# Comparing minibinder mutants against a NUDIX hydrolase

The target is a NUDIX hydrolase from Halorussus: MTLPTDLPRSEETVPLAPDEFETVRENVRTGANRWVGALVRAGNGGVVFVRNRWSDGWVLPGGNVEDGESLREAVVREVREETGLDASVERALEVVEQTFVADESVESEESADSAALDEATATRPTVSGEFVVFEARADDPELGDDLGRDADEIADAAWFDAVPDECEHRALVARHR

The starting binder is: NPGGLLMTAEEFSIVFQYLHRFFKMYKRNYRRGDGDRERIEASIARNIALLDKLFRRYLAAKEREARAAQ

In silico complex, binder last:
Amino acid sequence: MTLPTDLPRSEETVPLAPDEFETVRENVRTGANRWVGALVRAGNGGVVFVRNRWSDGWVLPGGNVEDGESLREAVVREVREETGLDASVERALEVVEQTFVADESVESEESADSAALDEATATRPTVSGEFVVFEARADDPELGDDLGRDADEIADAAWFDAVPDECEHRALVARHR
Amino acid sequence: NPGGLLMTAEEFSIVFQYLHRFFKMYKRNYRRGDGDRERIEASIARNIALLDKLFRRYLAAKEREARAAQ
């Protein structure tokens, strides 16, 4: 799928210890390196956010793009799974390039001495992926009774008239709200 | 920068959301019988171990910040 060339772009970078980075690199090898989020609007004047059981913040519904799935199909599937809404995708809003960097100066839990820091530490491997945020519409604003269908993943879904105080990618959401 | 225990709240949140997306994908594939079950189980285990390691680094960073603020 080809994205418009004039989309706003932002970047985020997370340094990881070499062993941590290897796990992330394996995820890319065995899964998608793209994911989507949706700013879903409804006639009630709100935007839906979800909160998973593992964090305190609100996030846009979304997730990984799976094999054989378009970006639009991933949005529709993830929104339905996490909120129960049937969303129509309207347009892409912004792309976030997310980069993980292997950095030998980052400590790990390994008890082994990191003193193997020879001259070879000058190169920093990276893995990058793209988080594409879409605008979407839900004509029926009724949220699902059993949110997420994975009870240990999604704790709540709710409509917000304003951007929640604790919100992932808050600046991005505010730009497009 | 305190030693190598740096993991900011923002960095942890980014990694957590990243891993959460992969957990969802692996669980879905496992339930549907898609792919090699043993490989999926290994991937889940590896990512749980990573999450635990990163969370411990994050908590250590928070404790260090709290002590420095005393």

All structures and outcomes here are computed predictions, not measurements.

## Charged and aromatic contacts

Are G3Y and K53R likely to make the binder stickier? Its Gly3 has no lasting partner, while Lys53 forms a salt bridge with target Asp19.

No, it is likely far less sticky than the start. The mutant cannot be placed reliably on the target, so neither mutation can be singled out.

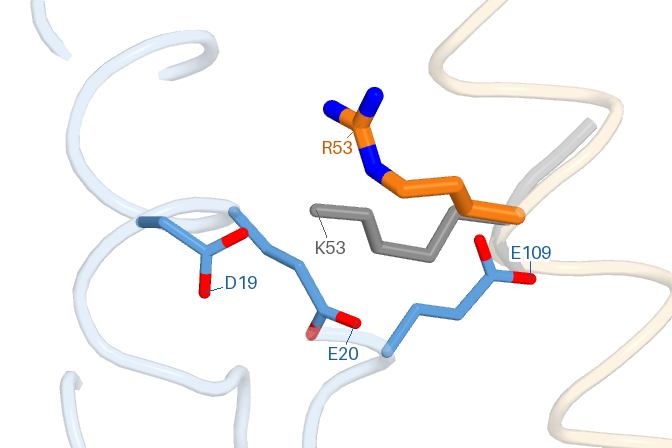
K53R overlaid on the earlier pose near target Asp19, Glu20 and Glu109, with the old side chain gray, the new orange and target residues blue. Only one of the repeated predictions is pictured each time, with dashes for its possible hydrogen bonds; the text counts only contacts that most of the models share.

Is binding impaired by R21Y and L50V? Binder Arg21 rests against target Trp35 and Gly63, and binder Leu50 against target Glu20 and Thr23.

Yes, predicted binding is severely impaired, with no dependable complex. Tyrosine's rigid ring may fit poorly, or valine may fall short of leucine's partners.

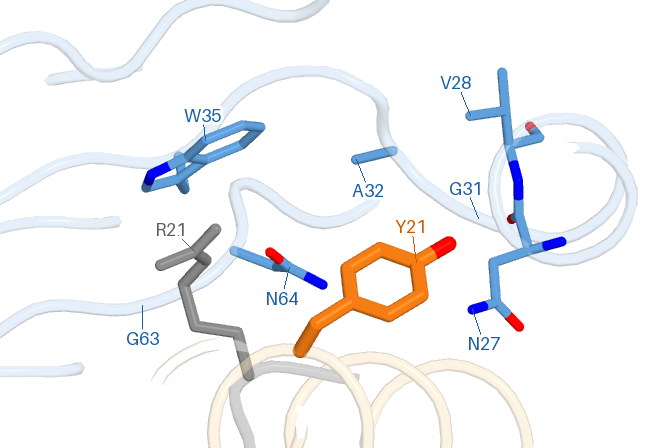
R21Y overlaid on the earlier pose near target Trp35, Gly63 and Asn64.

How do K24R and R31H alter recognition? Binder Lys24 hydrogen-bonds to the target's Gly62 backbone and pairs with its Glu78 and Glu82; binder Arg31 grazes target Asp150.

Predicted recognition worsens greatly, leaving the binder's placement uncertain. Arginine keeps the charge at 24, but its broader tip may not fit where lysine's does.

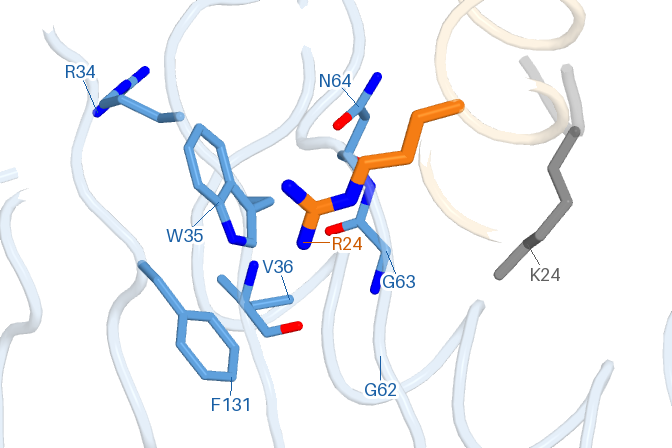
K24R overlaid on the earlier pose near target Trp35 and Gly62.

Can I order Y18L with F22I without worrying about losing binding? Binder Tyr18 lies against target Val24 and Phe100, and binder Phe22 against target Asn27.

No, binding likely drops sharply, and no convincing arrangement emerges. Leucine may not replace the ring beside target Phe100, though the two effects cannot be separated.

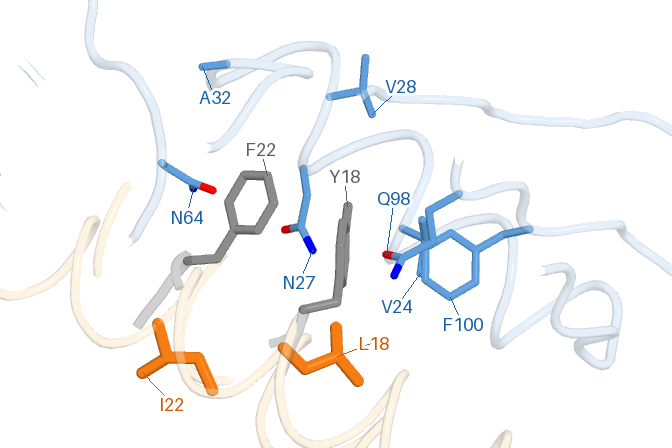
Y18L and F22I overlaid on the earlier pose near target Val24, Asn27 and Phe100.

What is the expected outcome of G4S and R57L? Binder Gly4 brushes target Glu107, and binder Arg57 forms a salt bridge with target Glu20.

Binding is probably much diminished. The new contacts are uncertain, but leucine cannot pair with glutamate, a plausible cost on this acidic patch.

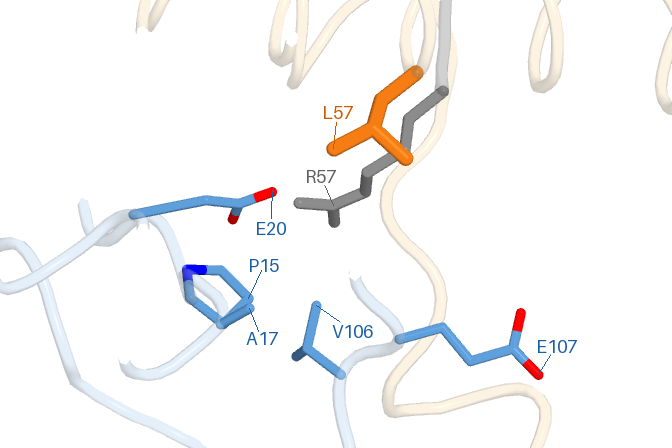
R57L overlaid on the earlier pose near target Glu20 and Glu107.

Are R28D and L54K likely to make the binder stickier? Binder Arg28 pairs with the target's Glu66 and Glu81, near its Arg77; binder Leu54 contacts target Leu16 and Glu20.

No, it is likely much less sticky, with no settled position. Lysine may be poorly suited beside hydrophobic target Leu16, and aspartate may add repulsion from the glutamates.

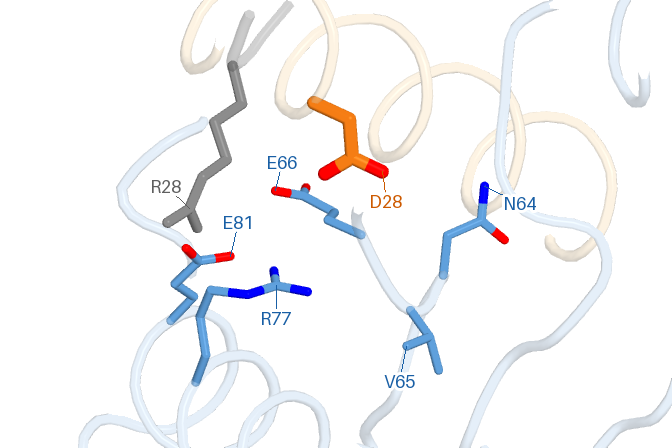
R28D overlaid on the earlier pose near target Glu66, Arg77 and Glu81.

Is binding impaired by K27G and L54M? Binder Lys27 forms salt bridges with target Asp152 and Glu153, while binder Leu54 meets target Leu16 and Glu20.

Yes, predicted binding is impaired, so the start remains the current lead. Methionine keeps leucine's partners, but glycine loses the salt bridges, the likelier cause. Binder Gln17 and Tyr26 also lose hydrogen bonds.

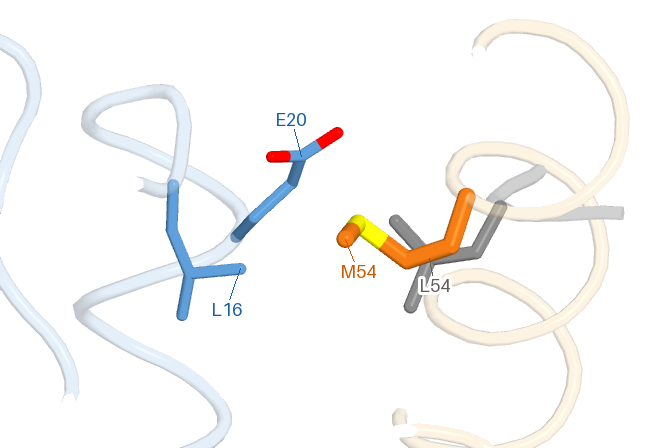
L54M beside target Leu16 and Glu20.

## The first helix near target Trp35 and Trp54

How do F16L and Y26T alter recognition? Binder Phe16 contacts target Asn52, Trp54 and Ser55; binder Tyr26 hydrogen-bonds to target Asn27 and Thr30.

Predicted recognition improves, and this mutant becomes the current lead. Local contacts do not explain it: Leu16 only skims target Trp54, and Thr26 has no steady partner. The gain may come from the binder's loop, where Leu5 adds a backbone hydrogen bond with target Glu107 and Met7 meets target Leu16 and Val106.

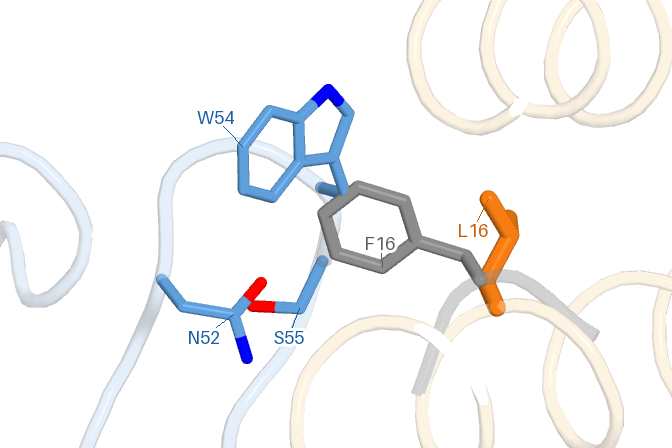
F16L beside target Asn52, Trp54 and Ser55.

Can I order Q17I with Y18E and expect to keep binding? Binder Gln17 hydrogen-bonds to the target's Asn52 and Trp54 backbone; binder Tyr18 nestles among target Val24, Trp35 and Phe100.

No, binding likely falls far below the current lead's, without a trustworthy complex. Glutamate probably suits this hydrophobic patch poorly, consistent with the Y18L mutant's hint that the ring matters.

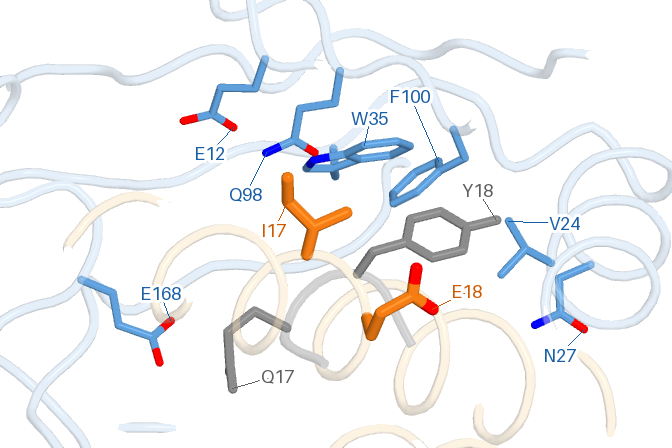
Y18E and Q17I overlaid on the earlier pose near target Trp35, Phe100 and Glu168.

What is the expected outcome of R21I and F23L? Binder Arg21 touches target Trp35 and Gly63, and binder Phe23 touches target Trp54 and Glu153.

Binding probably improves, and both mutations join the current lead. Ile21 keeps arginine's partners and adds target Asn64, while Leu23 retains target Trp54. Binder Tyr18 gains a hydrogen bond to the target's Val28 backbone, although binder Gln17 loses hydrogen bonds. Compact isoleucine may fit beside target Trp35 better than arginine or tyrosine, but F23L could also contribute.

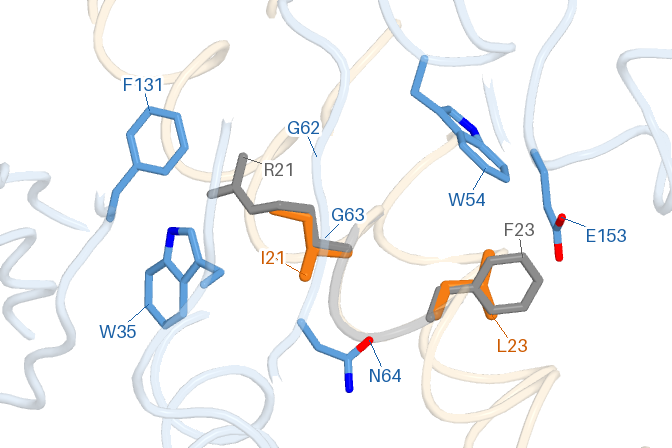
R21I and F23L beside target Trp35, Trp54 and Asn64.

## The binder's N-terminal loop and first helix

Are G4S and F22L likely to make the binder stickier? Binder Gly4 now grazes target Ser105, and binder Phe22 leans on target Asn27.

No, it is likely less sticky. Ser4 reaches target Glu107 and Leu22 still meets target Asn27. The cost may lie elsewhere, as binder Tyr18 and Leu50 lose contact with target Asn27 and Glu20, respectively.

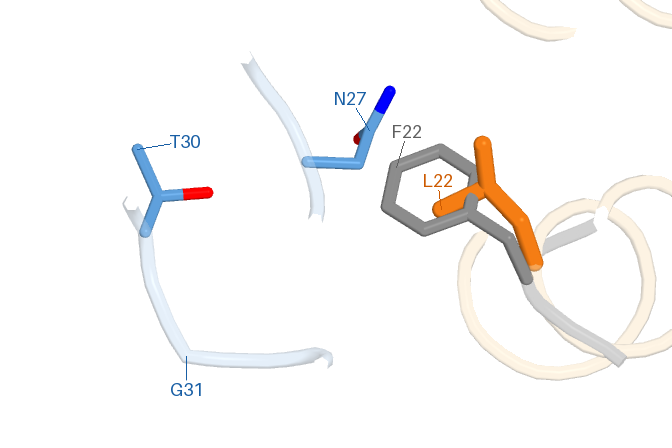
F22L beside target Asn27, Thr30 and Gly31.

Is binding impaired by G4L and R28E? Binder Gly4 just reaches target Ser105; binder Arg28 pairs with target Glu66, Glu78 and Glu81, near Arg77.

No, predicted binding is roughly preserved, and the current lead stays. Leu4 contacts target Ser105, Glu107 and Leu117, while Glu28 merely brushes target Glu66 and Arg149. Either the new packing offsets the lost salt bridges, or they contribute little.

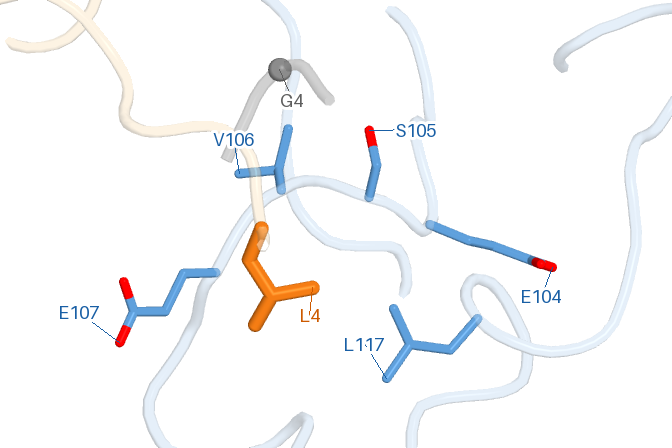
G4L near target Ser105, Glu107 and Leu117, with the old binder overlaid on the new pose.

How do M7F and L23M alter recognition? Binder Met7 sits against target Leu16 and Val106, and binder Leu23 against target Trp54.

Predicted recognition worsens greatly. Both positions keep their partners, and Phe7 picks up target Pro15 as binder Glu11 loses it. These contacts do not explain so large a drop.

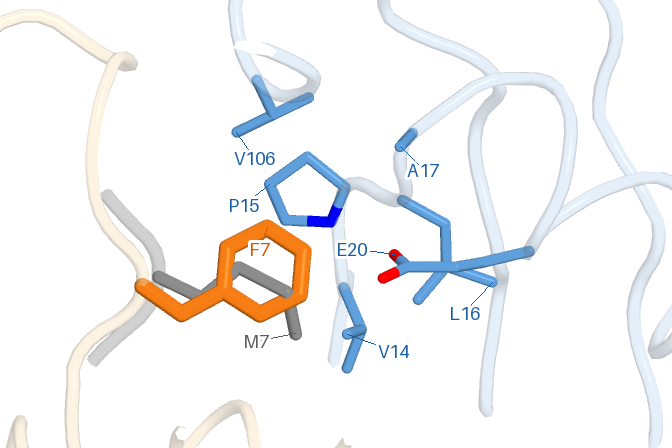
M7F beside target Pro15, Leu16 and Val106.

## Helix contacts near target Asn27 and Phe100

Can I order F22A with T26Y without fear of losing binding? Binder Phe22 contacts target Asn27, while binder Thr26 makes no consistent contact.

Yes, binding is predicted to improve, making this the current lead. Ala22 still touches target Asn27, while the restored Tyr26 hydrogen-bonds to it and contacts target Thr30. Binder Gln17 gains a hydrogen bond to target His169. Alanine may make room for tyrosine one turn away, which could explain why Tyr26 is dispensable alongside Phe22.

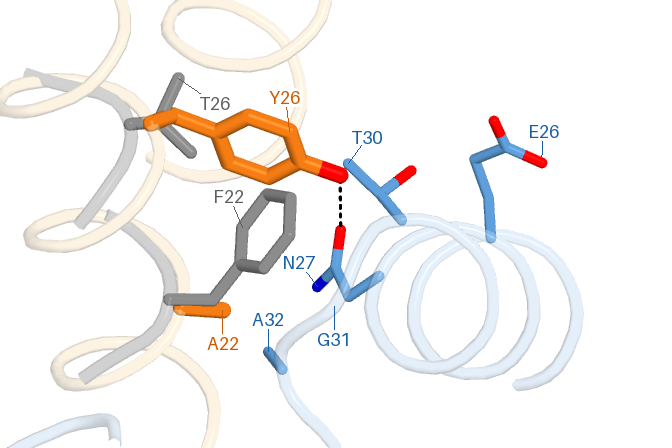
F22A and T26Y beside target Asn27 and Thr30.

What is the expected outcome of V15N and Y58H? Binder Val15 tucks against target Leu16 and Phe100, and binder Tyr58 against target Asp56.

Binding is probably greatly diminished, with no reliable placement. Polar asparagine may be costly against these hydrophobic residues, though histidine could share the blame.

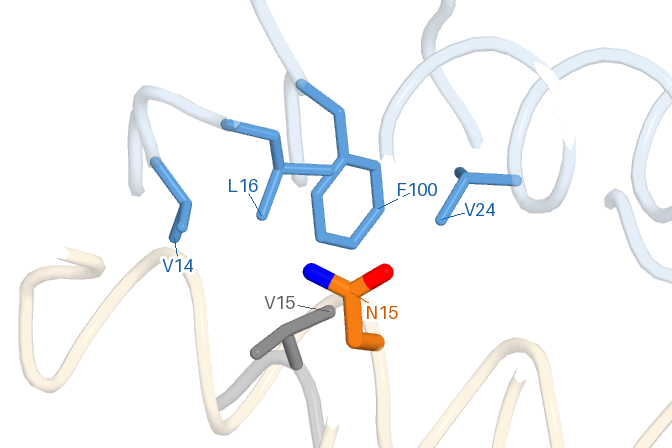
V15N overlaid on the earlier pose near target Leu16 and Phe100.

## The whole interface

The best design carries F16L, R21I, F22A and F23L, and is predicted to bind far better than the start: NPGGLLMTAEEFSIVLQYLHIALKMYKRNYRRGDGDRERIEASIARNIALLDKLFRRYLAAKEREARAAQ

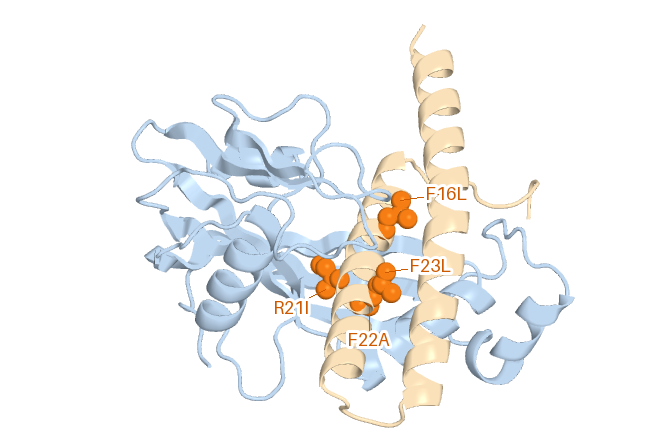
The final complex, with the target pale blue, the binder pale orange and side chains that differ from the start as orange spheres.

The predictions favor a first helix with a largely hydrophobic face: Val15 and Tyr18 against target Phe100, Ile21 against target Trp35, and Leu23 against target Trp54. They also favor leucine at binder position 16, and small Ala22 paired with hydrogen-bonding Tyr26 at target Asn27. In the binder's loop, Leu5 supplies backbone hydrogen bonds and Met7 nonpolar packing.

Around this face, they favor positive charges opposite target acids: binder Lys24 at Glu78 and Glu82, Lys27 at Asp152 and Glu153, and Lys53 and Arg57 near Glu20. Binder Arg28 appears more negotiable.

They disfavor mutants that make binder position 15 polar, remove the ring at 18, put a ring at 7 or 21, add charge at 54, strip it from 27 or 57, or swap lysine for arginine at 24 or 53. Because the mutations come in pairs, each single-position preference remains an inference.